Researcher: The target is a glutaredoxin family protein from Alicyclobacillus, possibly one domain of it: MSSNPRVVVYSSPTCSDCNAGKKFLTEHNIDYVDHDVSQQSEADALKKLTGKSIVPTFVINDKILYGFAASREEIEGLLLKSRS

The starting binder is a nanobody, numbered sequentially along its chain: QVQLQESGGGLEQAGDSLRLSCAASGLTSSDNRFGWFRQAPGKEREFVAYINIRYGSTYYTNSVKGRFTISRDNAKNTVYLQMNSLKPEDTAVYYCARRDAAGAVPYAENYDYWGQGTQVTVSS

Co-folded model of the target and the binder:
Amino acid sequence: MSSNPRVVVYSSPTCSDCNAGKKFLTEHNIDYVDHDVSQQSEADALKKLTGKSIVPTFVINDKILYGFAASREEIEGLLLKSRS
Amino acid sequence: QVQLQESGGGLEQAGDSLRLSCAASGLTSSDNRFGWFRQAPGKEREFVAYINIRYGSTYYTNSVKGRFTISRDNAKNTVYLQMNSLKPEDTAVYYCARRDAAGAVPYAENYDYWGQGTQVTVSS
């Protein structure tokens, strides 16, 4: 894989699984765009994108993953195997 | 100490192109994360574009995607913003900024060094 994946996170600042996911990204030196769904426009955008109101929602190279703990193995596979 | 200086701003007409430069000094090998922000009169500073020069990754705010390109010249420690198809709503003071840590890209509070800004004015 020759390019870095794009990482977008829909999150809430009071969500512990969201904060764990953000910490994981930062510890692995991964930049990302954060959408804070405590803002109504961001919550509406998440619902339009996925049909759901789940946080955290990760969008990695157009793949949508729900929950950090629930999706951790797949997130690691998408982000860490391609970084060298 | 890190210092950033923007240049290249000016008065343009809608549809024109302009390239901004951000000359950086005092950098170390760990200085990889640079952004452009802009501030229109009466508005808050907003994110425009980001580059991580180590990985070559870029991010853009939606209103500039396909029109603006952030790039670098490592030999000159310079980050560029190529602005094509300019619109009157692009009128703002443009700021170059640097951040130390990885993380959420669009938030100005995560950037610790800022340039003085360069004015871009786009007339209809």

Where do they meet?

Modeller: Around target loop residues N4 to R6 and N29 to Y32, with V7, V33, D34 and D36 on strands and T26 on a helix. All the structures and outcomes we discuss are computed, and none is measured.

Researcher: Take N to R at position 52 and Y to S at position 59, both in CDR2. N52 hydrogen-bonds to target D31. Y59 lies against target R6 and V33 and bonds to the backbone of V7 and D31. Say whether this raises predicted binding.

Modeller: It doesn't; it lowers it. The variant has no reliable placement on the target. Serine probably cannot fill the ring's space, though either replacement could be responsible.

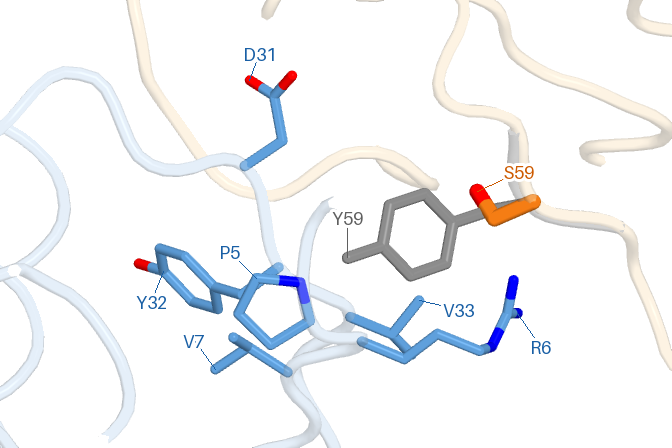
Y to S at position 59, overlaid on the earlier pose near target R6, V7 and V33, with the old side chain gray, the new orange and target residues blue. These views use one predicted model apiece and draw its polar contacts as dashes; the text goes by what most predictions agree on, which may be fewer bonds.

Researcher: Any predicted binding penalty from S to L at position 57? This CDR2 serine only grazes target N4.

Modeller: None; it's a bonus, and this becomes the running best. L57 rests against target R6, although binder Y59 loses its bond to the target D31 backbone. Leucine plausibly covers the nonpolar stem of the arginine.

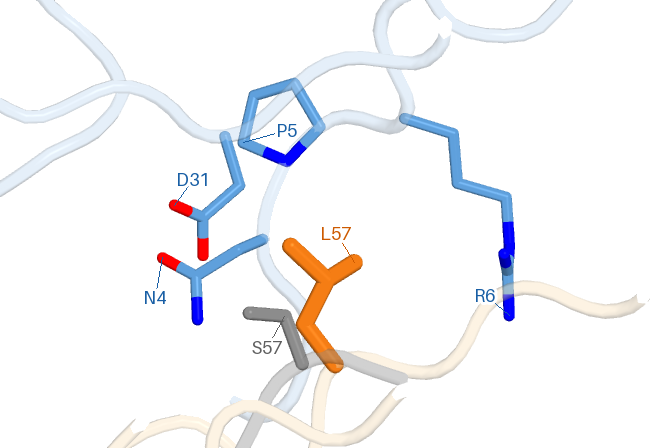
S to L at position 57, beside target N4, P5 and R6.

Researcher: Next, N to R at position 52 with Y to L at position 55, in CDR2. N52 bonds to target D31, and Y55 leans on target N4. Is predicted binding enhanced?

Modeller: Yes, greatly enhanced, and both carry forward. R52 forms a salt bridge with target D31 and bonds to the N29 backbone. L55 still touches target N4 and bonds to it through its own backbone. Binder R33 and G103 also gain contacts with target D31. Charge pairing is an attractive explanation, but the two replacements share the credit.

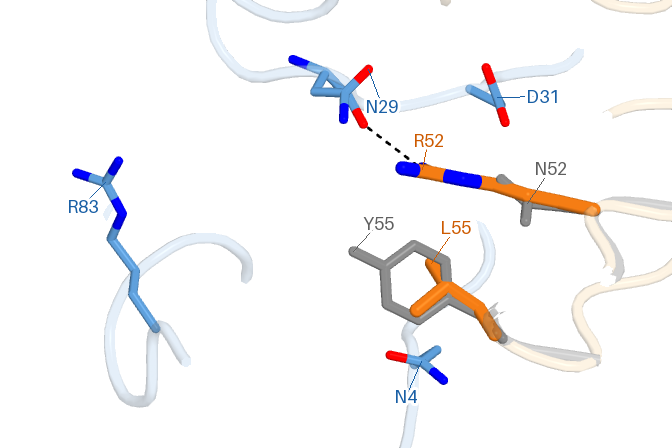
Y to L at position 55 and N to R at position 52, with target N4, N29 and D31.

Researcher: Now L to V at position 55, plus G to I at position 103 and Y to K at position 107 in CDR3. L55 holds target N4, G103's backbone bonds to target D31 and Y32, and Y107 touches and bonds to target D34. Say whether the computed binding rises.

Modeller: It doesn't; it falls steeply, leaving no dependable model of the complex. Isoleucine may crowd the close backbone pairing, but three anchoring residues change at once.

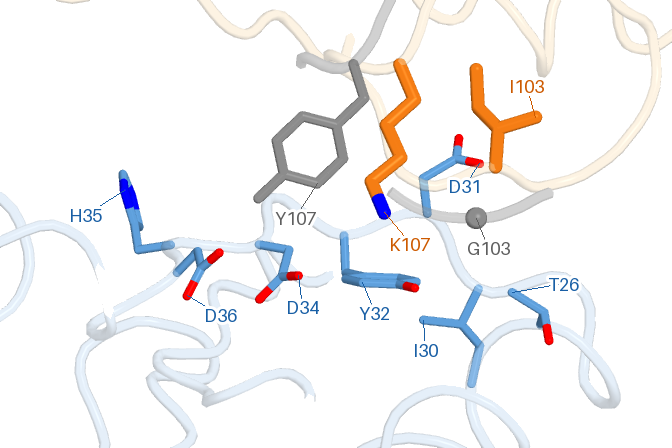
G to I at position 103 and Y to K at position 107, near target D31, Y32 and D34.

Researcher: Any expected penalty from Y to W at position 59 with Y to N at position 107? Y59 meets target R6, V7 and V33, while Y107 holds target D34.

Modeller: Yes, a large one. W59 touches target R6, V7, V8 and V33 but lacks the hydrogen bond to the V7 backbone. N107 makes no lasting contact. Broader packing apparently cannot make up for what the two tyrosines supply.

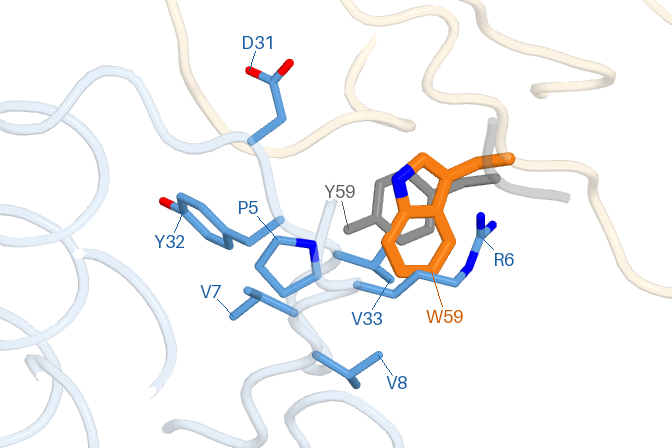
Y to W at position 59, among target R6, V7, V8 and V33.

Researcher: Consider A to W at position 102, V to L at position 105 and Y to L at position 107. In CDR3, A102 touches target N29, V105 pairs backbones with target Y32 and packs against it, and Y107 bonds to target D34. Is modelled binding enhanced?

Modeller: No, sharply diminished, and the binding arrangement is uncertain. Added bulk might disrupt the backbone pairing, and leucine has no hydroxyl to offer target D34. These effects can't be separated.

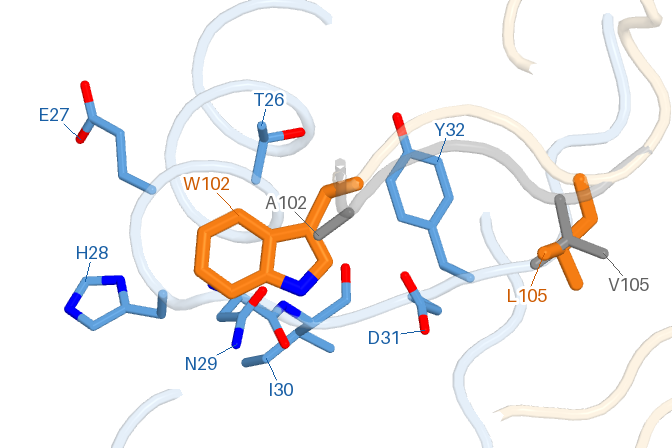
A to W at position 102 and V to L at position 105, overlaid on the earlier pose by target N29 and Y32.

Researcher: Say whether G to V at position 103 alone raises predicted binding. The glycine's backbone bonds to target D31 and Y32.

Modeller: It doesn't; it lowers it greatly. V103 keeps both bonds and even adds packing against target D31, so the contacts don't explain the loss. Perhaps the loop needs a backbone shape that glycine adopts easily and branched residues resist.

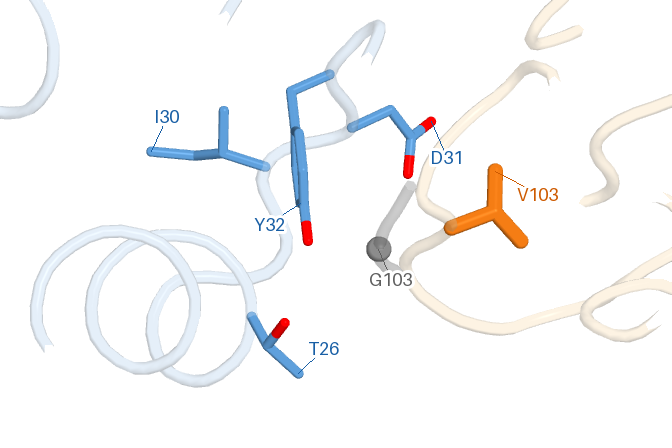
G to V at position 103, next to target D31 and Y32.

Researcher: Any predicted penalty from A to L at position 102 alone? The alanine sits against target N29.

Modeller: Yes, a heavy one, and no trustworthy pose emerges. Together with the tryptophan variant, this suggests there is room here for only a small side chain.

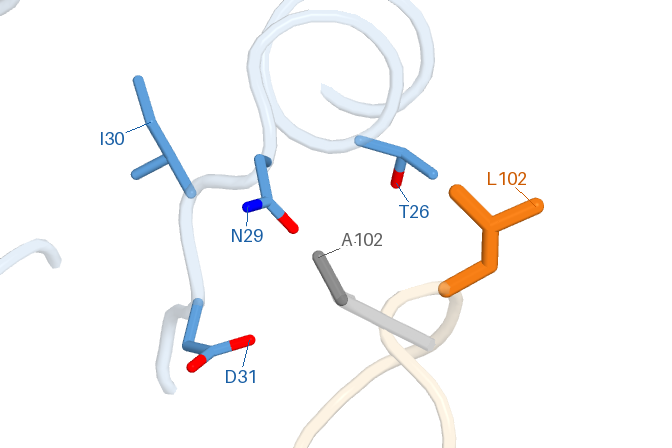
A to L at position 102, overlaid on the earlier pose near target T26, N29 and I30.

Researcher: Next come D to S at position 31, R to N at position 52 and Y to K at position 107. The binder's own D31, in CDR1, brushes target N29. R52 engages target N29 and D31, and Y107 holds target D34. Is computed binding enhanced?

Modeller: No, much diminished. S31 has no stable contact, and N52 trades the salt bridge for a hydrogen bond to target D31. K107 pairs with target D34 but sits near the like-charged K22. Binder A102 gains target I30, while R33 and G103 each lose a contact with target D31. A weaker hold on that aspartate and repulsion from K22 may both contribute.

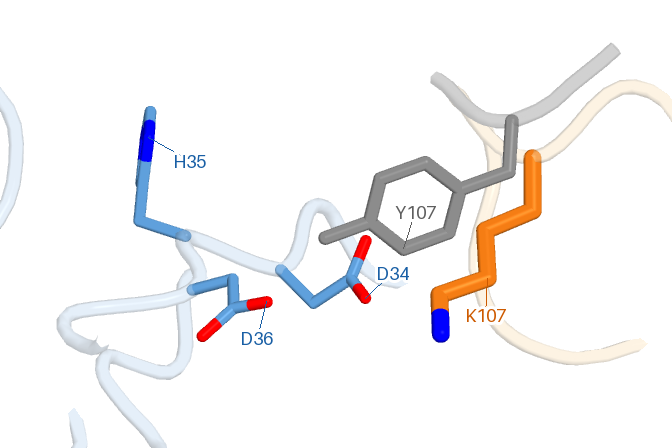
Y to K at position 107, with target D34, H35 and D36.

Researcher: Take R to G at position 33, L to I at position 57 and Y to F at position 107. R33, in CDR1, bonds to target N29 and salt-bridges target D31. L57 here only skims target N4 to R6 and D31, and Y107 bonds to target D34. Say whether predicted binding rises.

Modeller: It doesn't; it drops far, and the variant finds no convincing placement. Removing both the arginine's charge and the tyrosine's hydroxyl probably strips away polar anchors, though neither is tested alone.

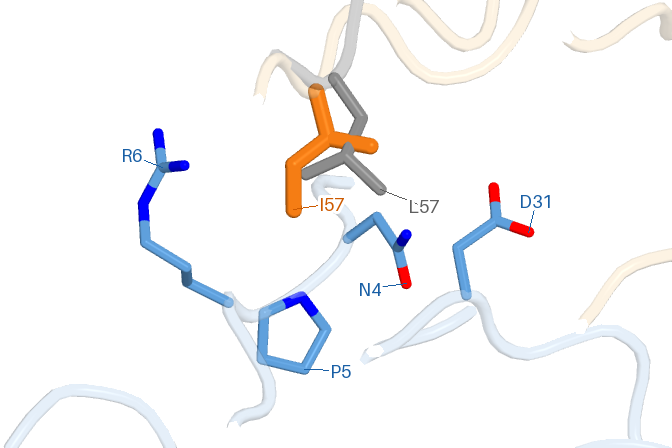
L to I at position 57, near target N4, P5 and R6.

Researcher: Any modelled penalty from Y to F at position 50? This CDR2 tyrosine packs against target D31 and hydrogen-bonds to it.

Modeller: None; it's a bonus, giving a new running best. F50 keeps the packing without the bond. Binder Y59 and V105 now touch target D31 too, while G103 loses its bond to it. With two arginines already serving that carboxylate, the hydroxyl may be dispensable, and removing it may allow a closer fit.

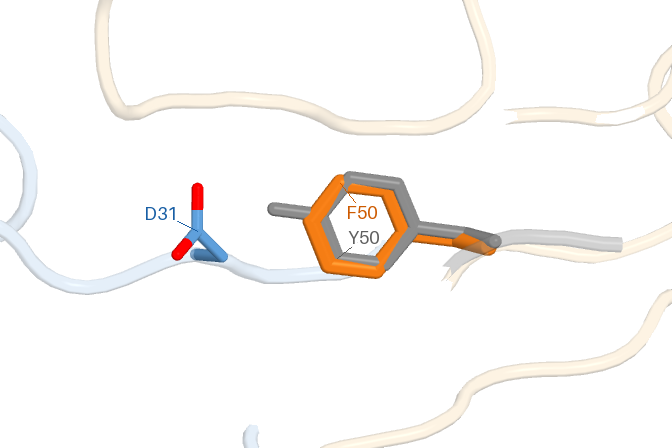
Y to F at position 50, beside target D31.

Researcher: Now L to I at position 57 with Y to I at position 59. L57 lightly touches its target neighbours. Y59 spans target R6, D31, Y32 and V33 and bonds to the backbone of V7 and D31. Is predicted binding enhanced?

Modeller: No, strongly diminished. I57 touches target N4, and I59 retains only V33. Binder L55 and T58 lose their bonds to target N4 and R6, and V105 loses target D31, although binder D31 gains a bond to target N29. Losing the tyrosine's reach and hydroxyl is a likely cause, but isn't isolated.

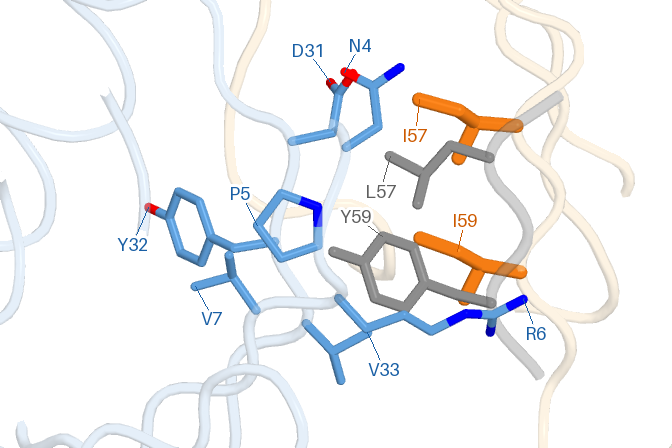
Y to I at position 59 and L to I at position 57, with target N4, R6 and V33.

Researcher: Say whether D to N at position 112 raises expected binding. This CDR3 aspartate has no consistent target contact.

Modeller: It doesn't; binding is about flat, so the running best keeps D112. Asparagine makes no regular contact either, and the position is presumably too distant for its charge to matter much.

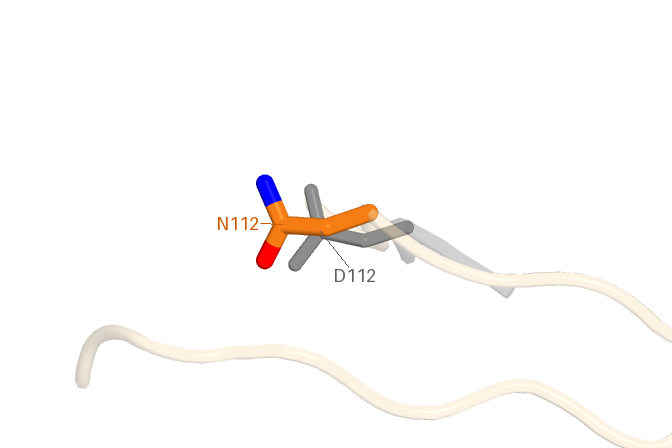
D to N at position 112, with no target residue close enough to draw.

Researcher: Any predicted penalty from R to S at position 52? The arginine salt-bridges target D31 and bonds to the N29 backbone.

Modeller: Yes, a large penalty. S52 scarcely reaches target D31, and binder G103 regaining its bond there doesn't compensate. This single replacement isolates R52, whose length and positive charge seem to be what the spot needs.

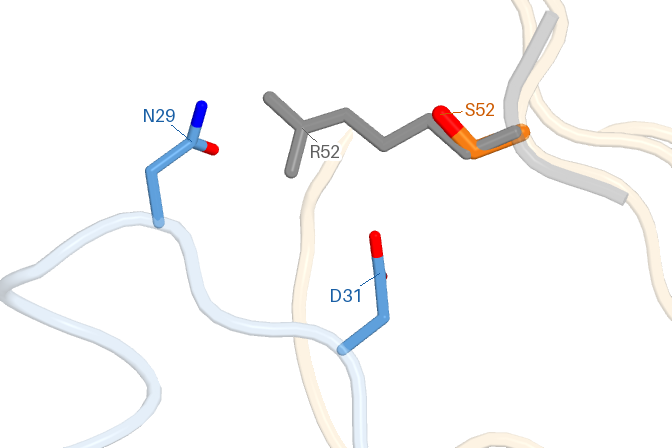
R to S at position 52, with target N29 and D31.

Researcher: In CDR3, take R to K at position 99, D to L at position 100 and P to G at position 106. R99 and D100 make no sustained target contact, and P106 just skirts target Y32, V33 and D34. Is modelled binding enhanced?

Modeller: Yes, enhanced, and all three join the running best. K99 forms a salt bridge with target D31, while L100 and G106 have no steady contacts. Binder G103 recovers its bond to target D31, and Y107 loses its bond to the D34 backbone. The new charge pair may help, as may a more flexible loop, but the credit is shared.

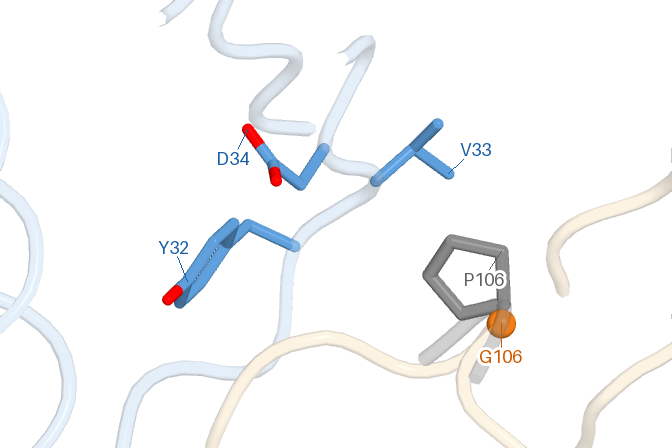
P to G at position 106, near target Y32, V33 and D34.

Researcher: Say whether Y to R at position 59 raises predicted binding. The tyrosine still covers target R6, D31, Y32 and V33, with bonds to the V7 and D31 backbone.

Modeller: It doesn't; it lowers it severely, with no credible docking. Arginine might be repelled by target R6. Since serine, tryptophan and isoleucine also appear in losing variants, the broader need is probably a ring of tyrosine's size bearing a hydroxyl.

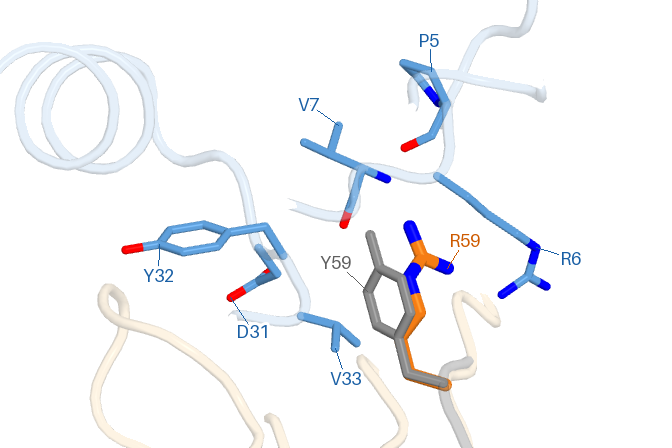
Y to R at position 59, overlaid on the earlier pose by target R6, V7 and V33.

Researcher: Any computed penalty from R to Y at position 52, L to P at position 57 and Y to N at position 107? R52 engages target N29 and D31, L57 rests on target R6, and Y107 holds target D34.

Modeller: Yes, a severe one. Y52 touches target N4 and D31 and hydrogen-bonds to D31, but cannot form a salt bridge. P57 meets target N4, P5 and R6, while N107 loses D34. Binder F50, L55 and Y59 each shed a contact as well. The missing charge pair plausibly contributes, as with serine at 52.

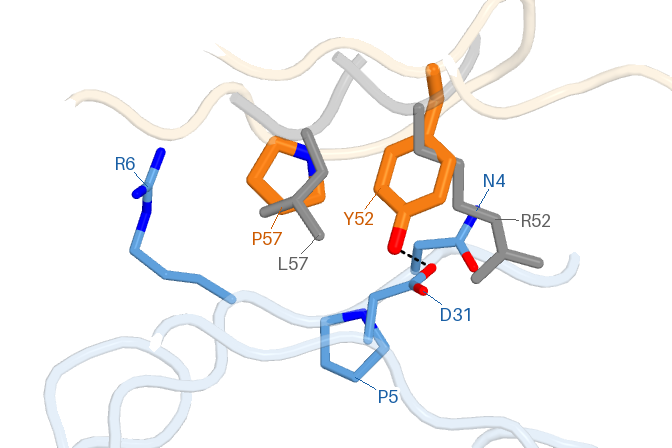
L to P at position 57 and R to Y at position 52, with the old binder overlaid on the new pose near target N4, R6 and D31.

Researcher: Which design is best overall?

Modeller: The one carrying F50, R52, L55, L57, K99, L100 and G106. It is predicted to bind far better than the starting nanobody, with a confidently modelled interface: QVQLQESGGGLEQAGDSLRLSCAASGLTSSDNRFGWFRQAPGKEREFVAFIRIRLGLTYYTNSVKGRFTISRDNAKNTVYLQMNSLKPEDTAVYYCARKLAAGAVGYAENYDYWGQGTQVTVSS

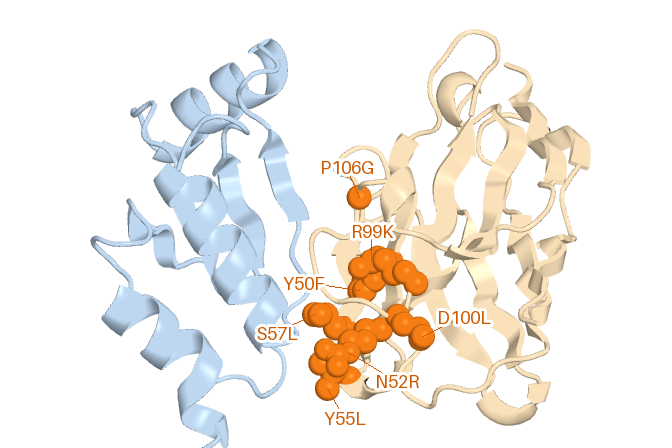
The whole final complex, with the target pale blue, the binder pale orange and side chains that differ from the start as orange spheres.

Researcher: What does this target want from a binder?

Modeller: The predictions favor surrounding target D31 with positive side chains, binder R33, R52 and K99, with F50 packed alongside. Of those charges, only R52 is tested alone. They favor tyrosine at binder position 59, bridging target R6 and V33 while bonding to the backbone, and leucines at 55 and 57 against target N4 and R6.

In CDR3 they favor a small A102 and a glycine at 103, with G103 and V105 pairing backbones with target Y32. Y107 on target D34 looks worth keeping, though it is only ever replaced in combination. They argue against adding bulk at binder positions 102 or 103, removing the arginine at 52, or giving up the tyrosine at 59.